# Mutating a minibinder against Pseudomonas alkylhydroperoxidase

The target was an alkylhydroperoxidase from Pseudomonas.

Target sequence: MSRLSTIHPSSASGIASEIYTSIKKAAGMVPNVYATIGTHSPTGLKAILELDEIIEKGTLSKIEIEAIRLTVGVNAGCDYCITAHTFLAQFAGLSQDTIKKIKIAQPTNIEKFDTLLDFTRTLISSKGVISFRSIQELFNVGYTEKNLIEICFVITSTKFTSLVNRINNTIIDFPHAESKDEIMQNQS

Starting 85-residue minibinder: NRQADLAVAANLTFGRYYPGRMPADETRAELDRIAEEGDDAVRELISLLHQAIEIRENGEGSEEDDREYRELLQRAYDIYVREEN

The predicted pose of the binder on its target:
């Protein structure tokens, strides 16, 4: 079903093989989107991984990073992204209820968090210069100018893989949660 | 509480998606500590996490290893989701 050719990581050679070995040691698997990128651009894959390392070493919390990534994925309608970032957000500590609210853009009732995600939605969906009020709202809840730059890194990293997944129709290789209706039916 | 124990265990194991995380032997020791005071669900999850770490650290990177790792991820995720409700 995927549209772009993808060499399985175990069959890769050269610089791609070295990058995949590093990813497997860090994460235990090479996500399908990375296998597709690495098939066609090993140096591009390396660049994305370096950007992700910069994001991790920044000042945003893991919960904030994963919530931004999920928000970008939902905005893009990227099923691969939504599935991956739902899984990662849950293991970063977000509850199923909080994740549901993010997916439908409803308040989580944590002002700082809601301000972050509303800003993220505004930044990725609007045109032109962002209003001063939107930026001031972030400052008022404790975000900094450095955080604004870091938010841009998270959005850009997630958007890149989202674009690849939308072109490729990447096969989902992250766990799926049962739907709320299926969970309730199975518990009967 | 059980949900916090499950989240800590999963984060210790799968949070290593980003380079620079805790070494495997330290991760296993912390998982064992959590399991000592955990209930059956916590111990089941931790057993799956140990298996996932084994593949990550000592596997050959084959297609079979990749499939098995993904199956362990799915089983761990199912426990986590089940126990949150």
């Amino acid at each position: 079903m995927s549209r772009l050719s993808t060499i399985h990581p175990s069959s890769a050679s050269g610089i791609a093989s070295e990058i995949y070995t590093s990813i497997k040691k860090a994460a235990g698997m090479v996500p399908n989107v990375y296998a597709t990128i690495g098939t066609h651009s090993p140096t591009g894959l390396k660049a994305i991984l370096e950007l992700d390392e910069i994001i991790e070493k920044g000042t945003l919390s893991k919960i904030e990073i994963e919530a931004i990534r999920l928000t970008v994925g939902v905005n893009a309608g990227c099923d691969y992204c939504i599935t991956a970032h739902t899984f990662l957000a849950q293991f970063a500590g977000l509850s199923q209820d909080t994740i549901k609210k993010i997916k439908i853009a409803q308040p989580t009732n944590i002002e700082k968090f809601d301000t972050l995600l509303d800003f993220t939605r505004t930044l990725i969906s609007s045109k032109g210069v962002i209003s001063f009020r939107s930026i001031q709202e972030l400052f008022n809840v404790g975000y900094t100018e450095k955080n604004l730059i870091e938010i841009c890194f998270v959005i850009t990293s997630t958007k890149f893989t989202s674009l690849v997944n939308r072109i490729n129709n990447t096969i989902i290789d992250f766990p799926h949660a049962e739907s709320k209706d299926e969970i309730m039916q199975n518990q009967s | 509480n059980r949900q916090a124990d499950l989240a800590v265990a999963a984060n210790l194991t799968f949070g290593r998606y980003y380079p620079g995380r805790m070494p495997a032997d330290e991760t296993r020791a912390e998982l064992d500590r959590i399991a000592e005071e955990g209930d059956d669900a916590v111990r089941e999850l931790i057993s799956l996490l140990h298996q996932a770490i084994e593949i990550r650290e000592n596997g050959e990177g084959s297609e079979e290893d990749d499939r098995e790792y993904r199956e362990l991820l799915q089983r761990a995720y199912d426990i986590y989701v089940r126990e949150e409700n």

The target's site combined hydrophobic side chains (Met29, Phe87, Phe91, Pro175), accessible backbone from Lys24 to Gly28, and polar groups including Gln90, Gln96 and Asp173. All structures and outcomes here were predicted, not measured. Each round mutated the parent, the best design so far.

## Round 1: Arg70→Val, Glu84→Met

In binder helix 4, Arg70 touched target Met29, formed a salt bridge with Asp173 and hydrogen-bonded to Val30's backbone; Glu84 hydrogen-bonded to target Gln96. As for this pair, the binder ended up with worse predicted binding. Both replacements only grazed those side chains, and losing polar bonds without compensation probably hurt.

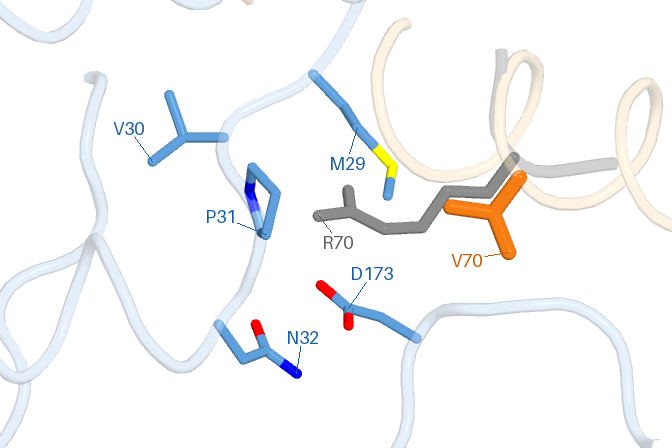
Arg70→Val near target Met29 and Asp173, with the old side chain gray, the new orange and target residues blue. The close-ups each come from a single predicted structure, whose polar contacts are dashed; some don't hold up in repeat predictions, and the text doesn't count them.

## Round 2: Tyr77→Gln, Glu84→Lys

Tyr77, in binder helix 4, lay against target Phe87, Phe91, Pro175 and His176 and hydrogen-bonded to Gln90; Glu84 held target Gln96. Provided both mutations were present, the modelled hold loosened. The pose shifted, Gln77 lost both phenylalanines and Lys84 hardly reached Gln96. Keeping the Gln90 bond was apparently insufficient.

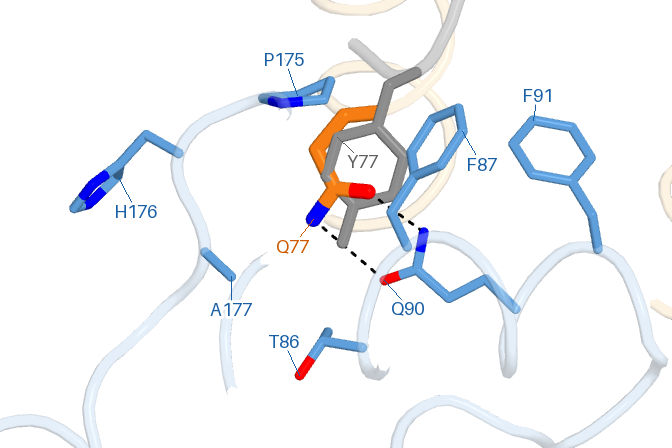
Tyr77→Gln near target Phe87, Gln90 and Phe91.

## Round 3: Arg56→Met, Tyr77→His

Arg56, in binder helix 3, touched target Lys25 and Gly28, while Tyr77 covered the hydrophobic patch. Introducing these mutations gave a predicted decline in binding. Met56 met target Ala27 and Gly28. His77 lost target Phe91 and His176, suggesting that its smaller ring covered too little.

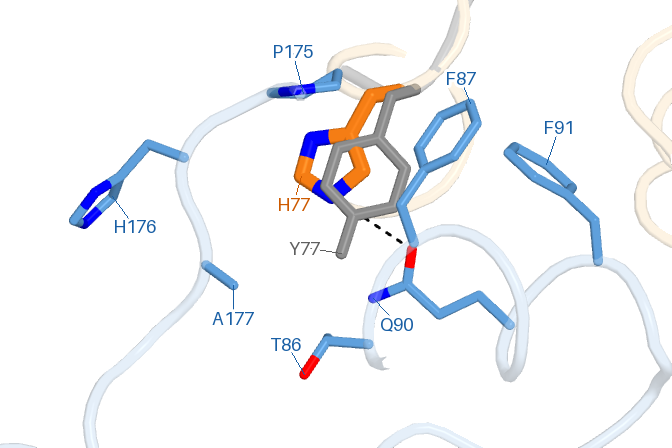
Tyr77→His near target Phe87, Phe91 and Pro175.

## Round 4: Gln74→Phe, Glu84→Leu

In binder helix 4, Gln74 hydrogen-bonded to target His176's backbone, and Glu84 to target Gln96. As for these replacements, computed binding ended up worse. Phe74 lay along target Asp173 to Pro175 and Leu84 against Gln96, but nonpolar contact seemingly could not repay the missing hydrogen bonds.

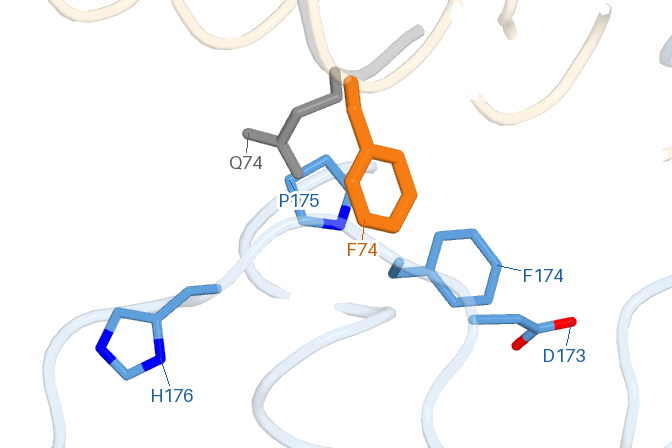
Gln74→Phe near target Pro175 and His176.

## Round 5: Arg67→Glu, Tyr69→Ile

In binder helix 4, Arg67 had no lasting contact, whereas Tyr69 covered target Ala27 to Met29 and bonded to Ala27's backbone. With both mutations present, the predicted hold loosened. Neither new residue engaged the target steadily and the pose moved, perhaps because isoleucine lacked the reach.

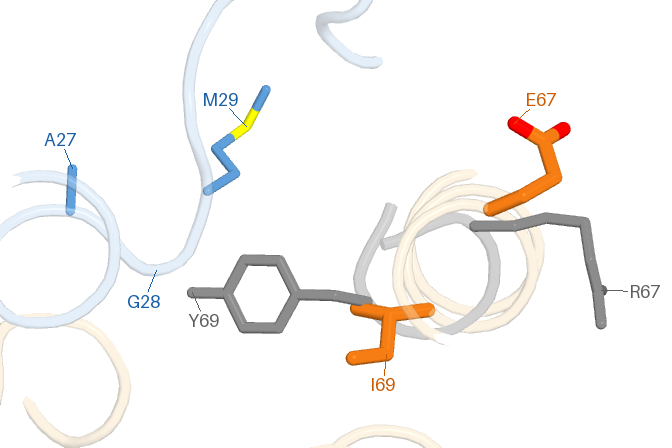
Tyr69→Ile and Arg67→Glu with target Ala27, Gly28 and Met29.

## Round 6: Arg56→Leu, Arg70→Asn

Binder Arg56 rested on target Lys25 and Gly28, and Arg70 paired with target Asp173. Introducing the shorter residues brought a decline in modelled binding. Leu56 kept only Gly28, and Asn70 scarcely reached target Met29 and Asp173. Either loss could have been responsible.

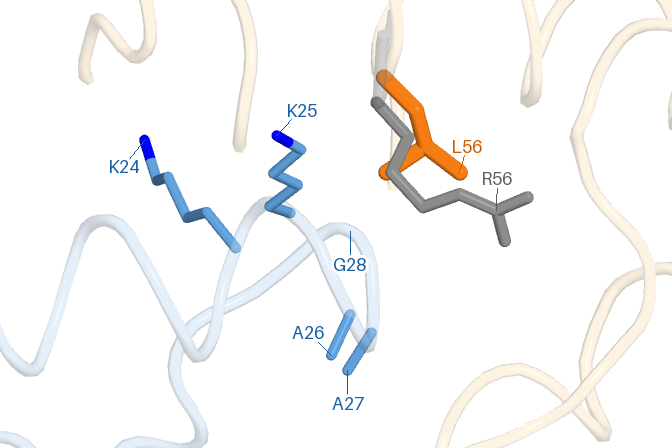
Arg56→Leu near target Lys24 to Gly28.

## Round 7: Tyr18→Lys, Glu57→Arg

Binder loop residue Tyr18 touched target Glu56; Glu57, in binder helix 3, grazed target Lys25. As for this pair, the binder was predicted to bind about as well as before, and the parent stayed. Arg57 made no stable contact. Lys18 formed a salt bridge with target Glu56, possibly offset by repulsion from target Lys62.

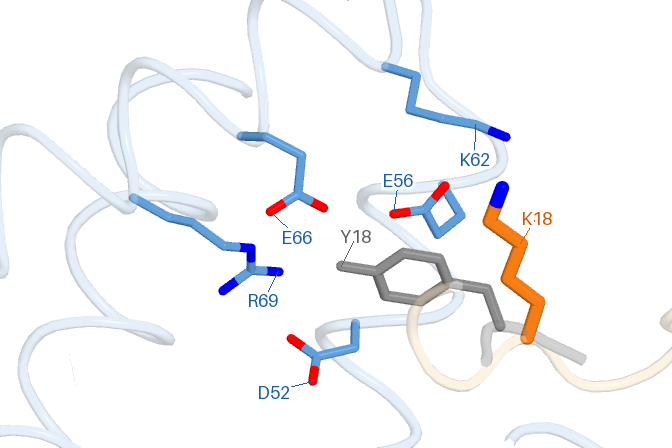
Tyr18→Lys near target Glu56 and Lys62.

## Round 8: Arg56→Tyr, Gly61→Glu

Binder Arg56 contacted target Lys25 and Gly28, and the loop backbone at Gly61 hydrogen-bonded to target Lys24. Provided both mutations were present, the computed hold weakened. Tyr56 met Lys24 and Gly28, but Glu61 lost the bond, which may have depended on glycine's flexibility.

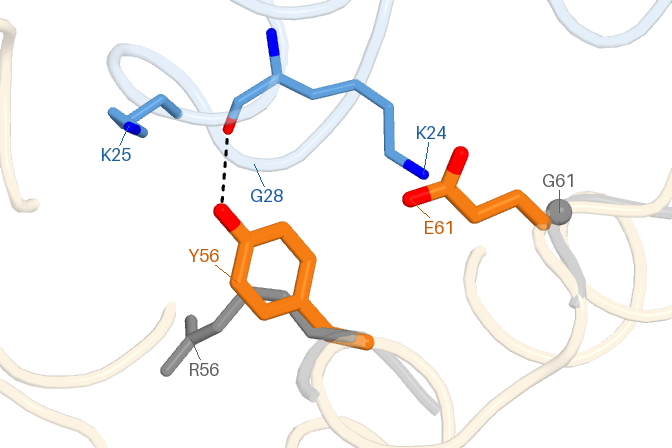
Arg56→Tyr and Gly61→Glu near target Lys24 and Gly28, with the old binder overlaid on the new pose.

## Round 9: Tyr77→Val, Glu84→Arg

Binder Tyr77 spanned the hydrophobic patch and target Gln90, while Glu84 bonded to target Gln96. Introducing both mutations lowered predicted binding. Val77 kept hydrophobic contacts but lost Gln90. Arg84 gave up its hydrogen bonds and sat near target Lys100, probably adding repulsion.

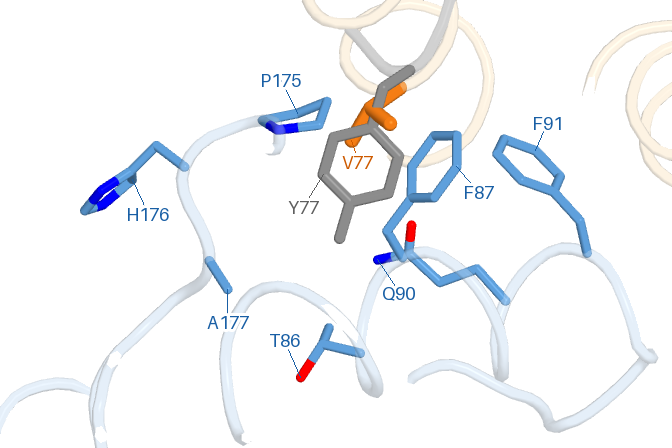
Tyr77→Val near target Phe87, Gln90 and Phe91.

## Round 10: Arg70→Val, Val81→Gln

In binder helix 4, Arg70 paired with target Asp173, and Val81's backbone bonded to target Gln96. As for this combination, modelled binding ended up far worse. Both interactions vanished, as did the hydrogen bonds from binder Gln74 and Tyr77, suggesting a disturbance along the helix.

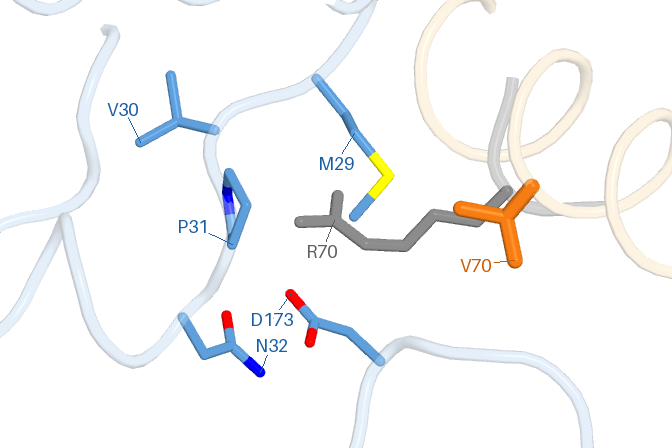
Arg70→Val near target Met29, Val30 and Asp173.

## Round 11: Arg56→His, Val81→Ser

Binder Arg56 leaned on target Lys25 and Gly28; Val81 bonded to target Gln96. With these mutations present, the predicted hold slackened. His56 gained hydrogen bonds to the target backbone at Lys24 and Lys25. However, neither Ser81 nor binder Glu84 now bonded to Gln96, which may have outweighed that gain.

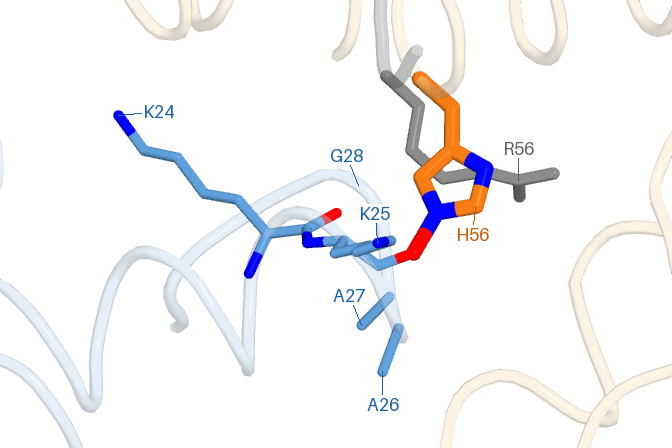
Arg56→His near target Lys24 and Lys25.

## Round 12: Arg70→Leu, Gln74→Leu

Binder Arg70 and Gln74 bonded to the target backbone at Val30 and His176, respectively. Introducing the leucines gave a steep decline in predicted binding. No reliable pose emerged, so contacts could not explain it, although leucine side chains cannot make such bonds.

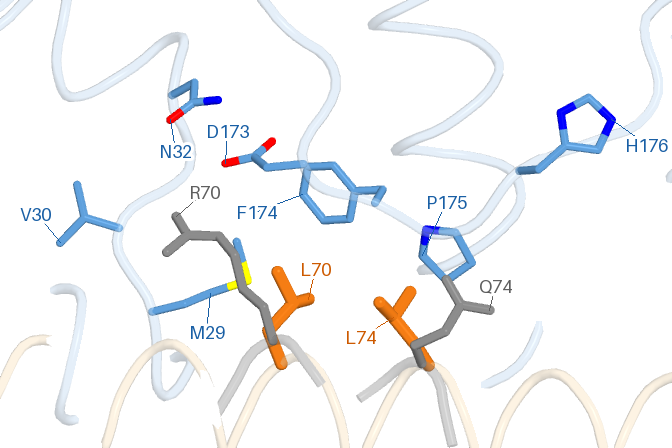
Arg70→Leu and Gln74→Leu with target Val30, Asp173 and His176.

## Round 13: Glu63→Thr, Glu84→Gln

At opposite ends of binder helix 4, Glu63 touched target His8 and Glu84 held target Ser95 and Gln96. As for these mutations, computed binding ended up worse. Both new residues merely brushed the target. Even glutamine failed to keep the Gln96 bonds, so the carboxylate may have mattered.

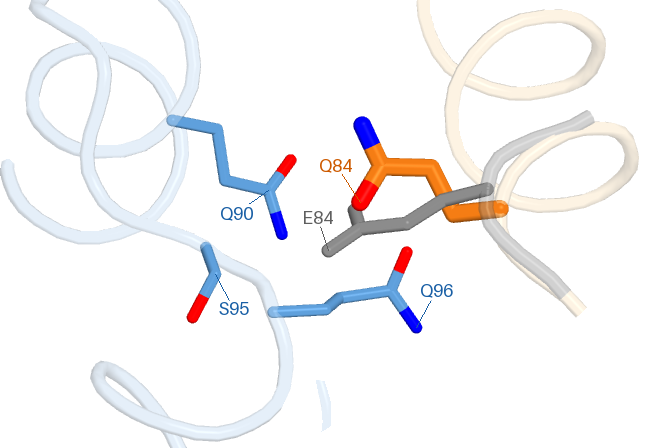
Glu84→Gln near target Ser95 and Gln96.

## Round 14: Val8→Tyr, Leu73→Phe

Val8, in binder helix 1, had no persistent contact; Leu73, in helix 4, touched target Met29 and Pro175. Provided both mutations were present, the predicted hold tightened, and this design became the parent.

Phe73 kept leucine's partners and added target Phe87 and Phe91, while Tyr8 still lacked a partner. Elsewhere, binder Arg16 gained a salt bridge with target Asp52. Fuller aromatic packing was the likeliest reason, though neither mutation was tested alone.

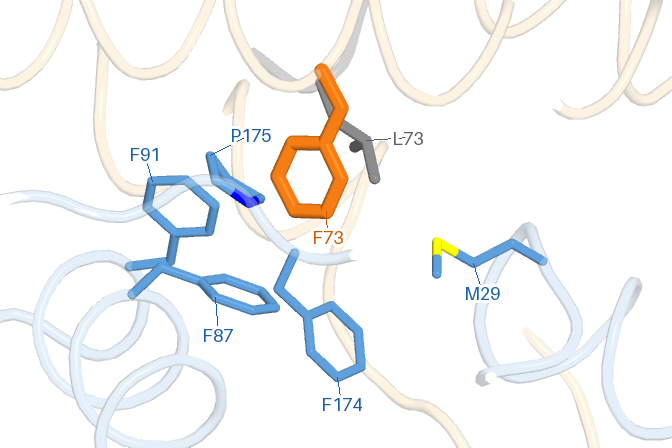
Leu73→Phe among target Met29, Phe87, Phe91 and Pro175.

## Round 15: Tyr17→Ile, Glu84→Thr

In the new parent, Tyr17 of helix 1 shared a backbone hydrogen bond with target Ala26, and Glu84 still held target Gln96. Introducing this pair produced a large decline in modelled binding. Ile17 instead touched target Ile23 and Ala27, Thr84 hardly reached Gln96, and binder Arg16 lost its salt bridge. These polar losses probably added up.

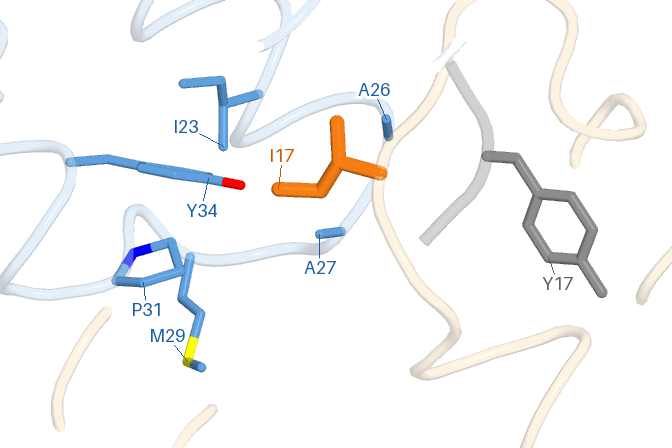
Tyr17→Ile near target Ile23, Ala26 and Ala27, with the old binder overlaid on the new pose.

## Round 16: Arg21→Leu, Arg70→Met

Binder loop residue Arg21 bonded to the target backbone at Lys25 and Ala26; Arg70 engaged target Met29, Val30 and Asp173. As for replacing both, predicted binding ended up far worse. The pose was too uncertain to interpret, though removing separate polar anchors together was a plausible cause.

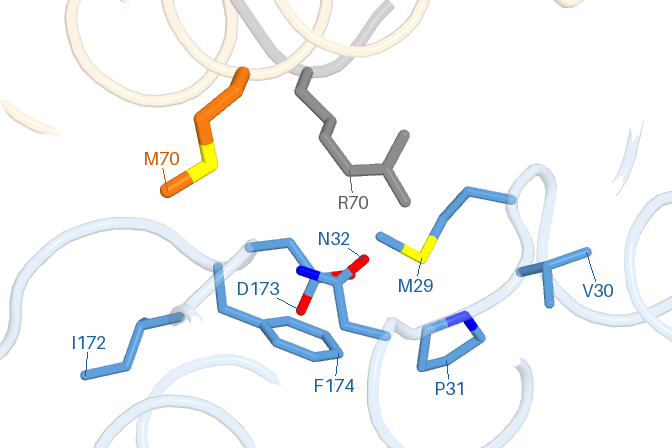
Arg70→Met with target Met29, Val30 and Asp173.

## Round 17: Tyr69→Arg, Arg70→Thr

Binder Tyr69 now bonded to target Gly28's backbone and touched Met29, while Arg70 paired with target Asp173. Provided both mutations were present, the modelled hold tightened, and both were carried forward.

Arg69 lay against Met29, and Thr70 against Asp173 without a salt bridge. The pose shifted, bringing binder Phe14 onto target Phe87 and binder Tyr18 onto target Gly28, but breaking binder Arg16's salt bridge. The local contacts did not explain the gain; the pair may have allowed a better overall fit.

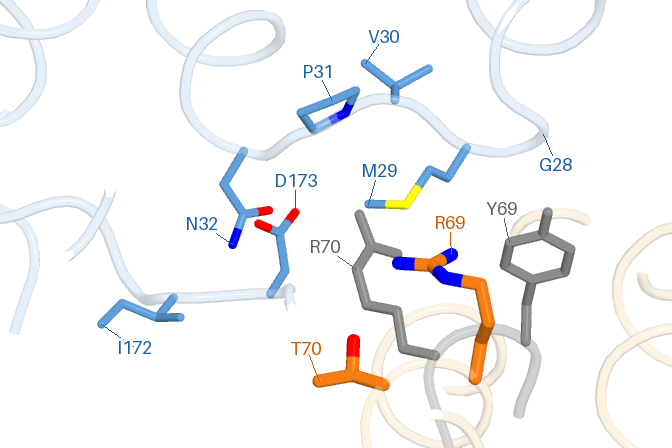
Tyr69→Arg and Arg70→Thr near target Gly28, Met29 and Asp173.

## Round 18: Leu45→Tyr, Ser62→Thr

Leu45, in binder helix 3, had no lasting target contact, and loop residue Ser62 skimmed target His8 and Ser10. Introducing these mutations brought a sharp decline in predicted binding. No dependable pose remained to explain it, though the bulkier tyrosine might have disrupted the binder's own packing.

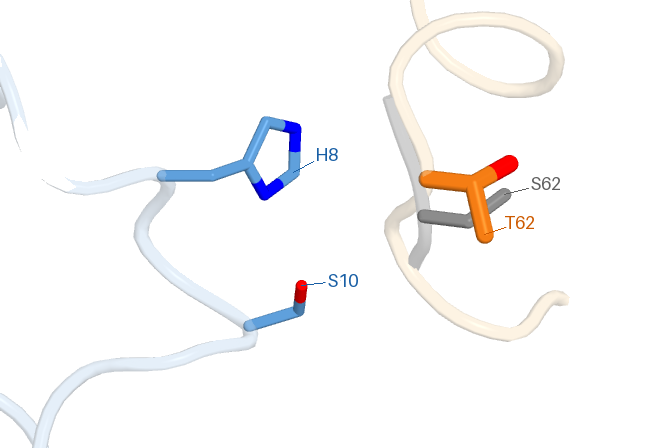
Ser62→Thr with target His8 and Ser10.

## What the predictions favored

The best design came from round 17. It carried Val8→Tyr, Tyr69→Arg, Arg70→Thr and Leu73→Phe, had a confidently modelled interface, and was predicted to bind far better than the start.

Final sequence: NRQADLAYAANLTFGRYYPGRMPADETRAELDRIAEEGDDAVRELISLLHQAIEIRENGEGSEEDDRERTELFQRAYDIYVREEN

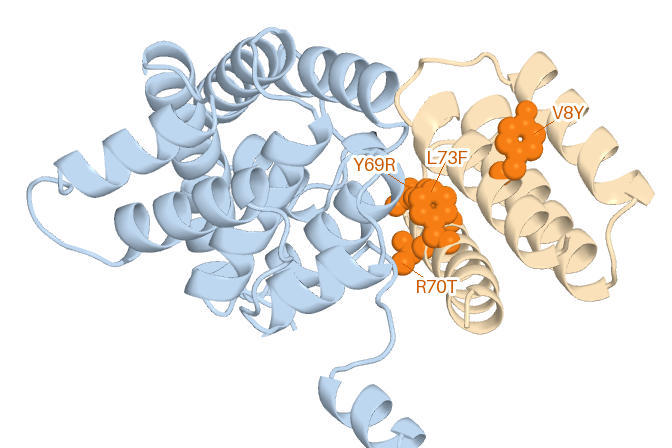
The final complex, with the target pale blue, the binder pale orange and mutated side chains as orange spheres.

The predictions favored large aromatics over target Phe87, Phe91 and Pro175. Binder Tyr77 spanned that patch, supported by Phe14, Tyr80 and Phe73, which retained only Pro175 in the final pose. Around it they favored hydrogen-bonding side chains: binder Gln74 for target His176's backbone and Glu84 for target Gln96. Binder Arg56 also outlasted every alternative, ending up bonded to target Lys24's backbone. Facing target Met29 and Asp173, binder Arg69 and Thr70 were favored as a pair, so the original salt bridge was dispensable.

The predictions argued against smaller residues at binder position 77, nonpolar ones at 70 or 74, and losing the bonds to target Gln96. Because mutations always came in pairs, each single-position preference remained an inference.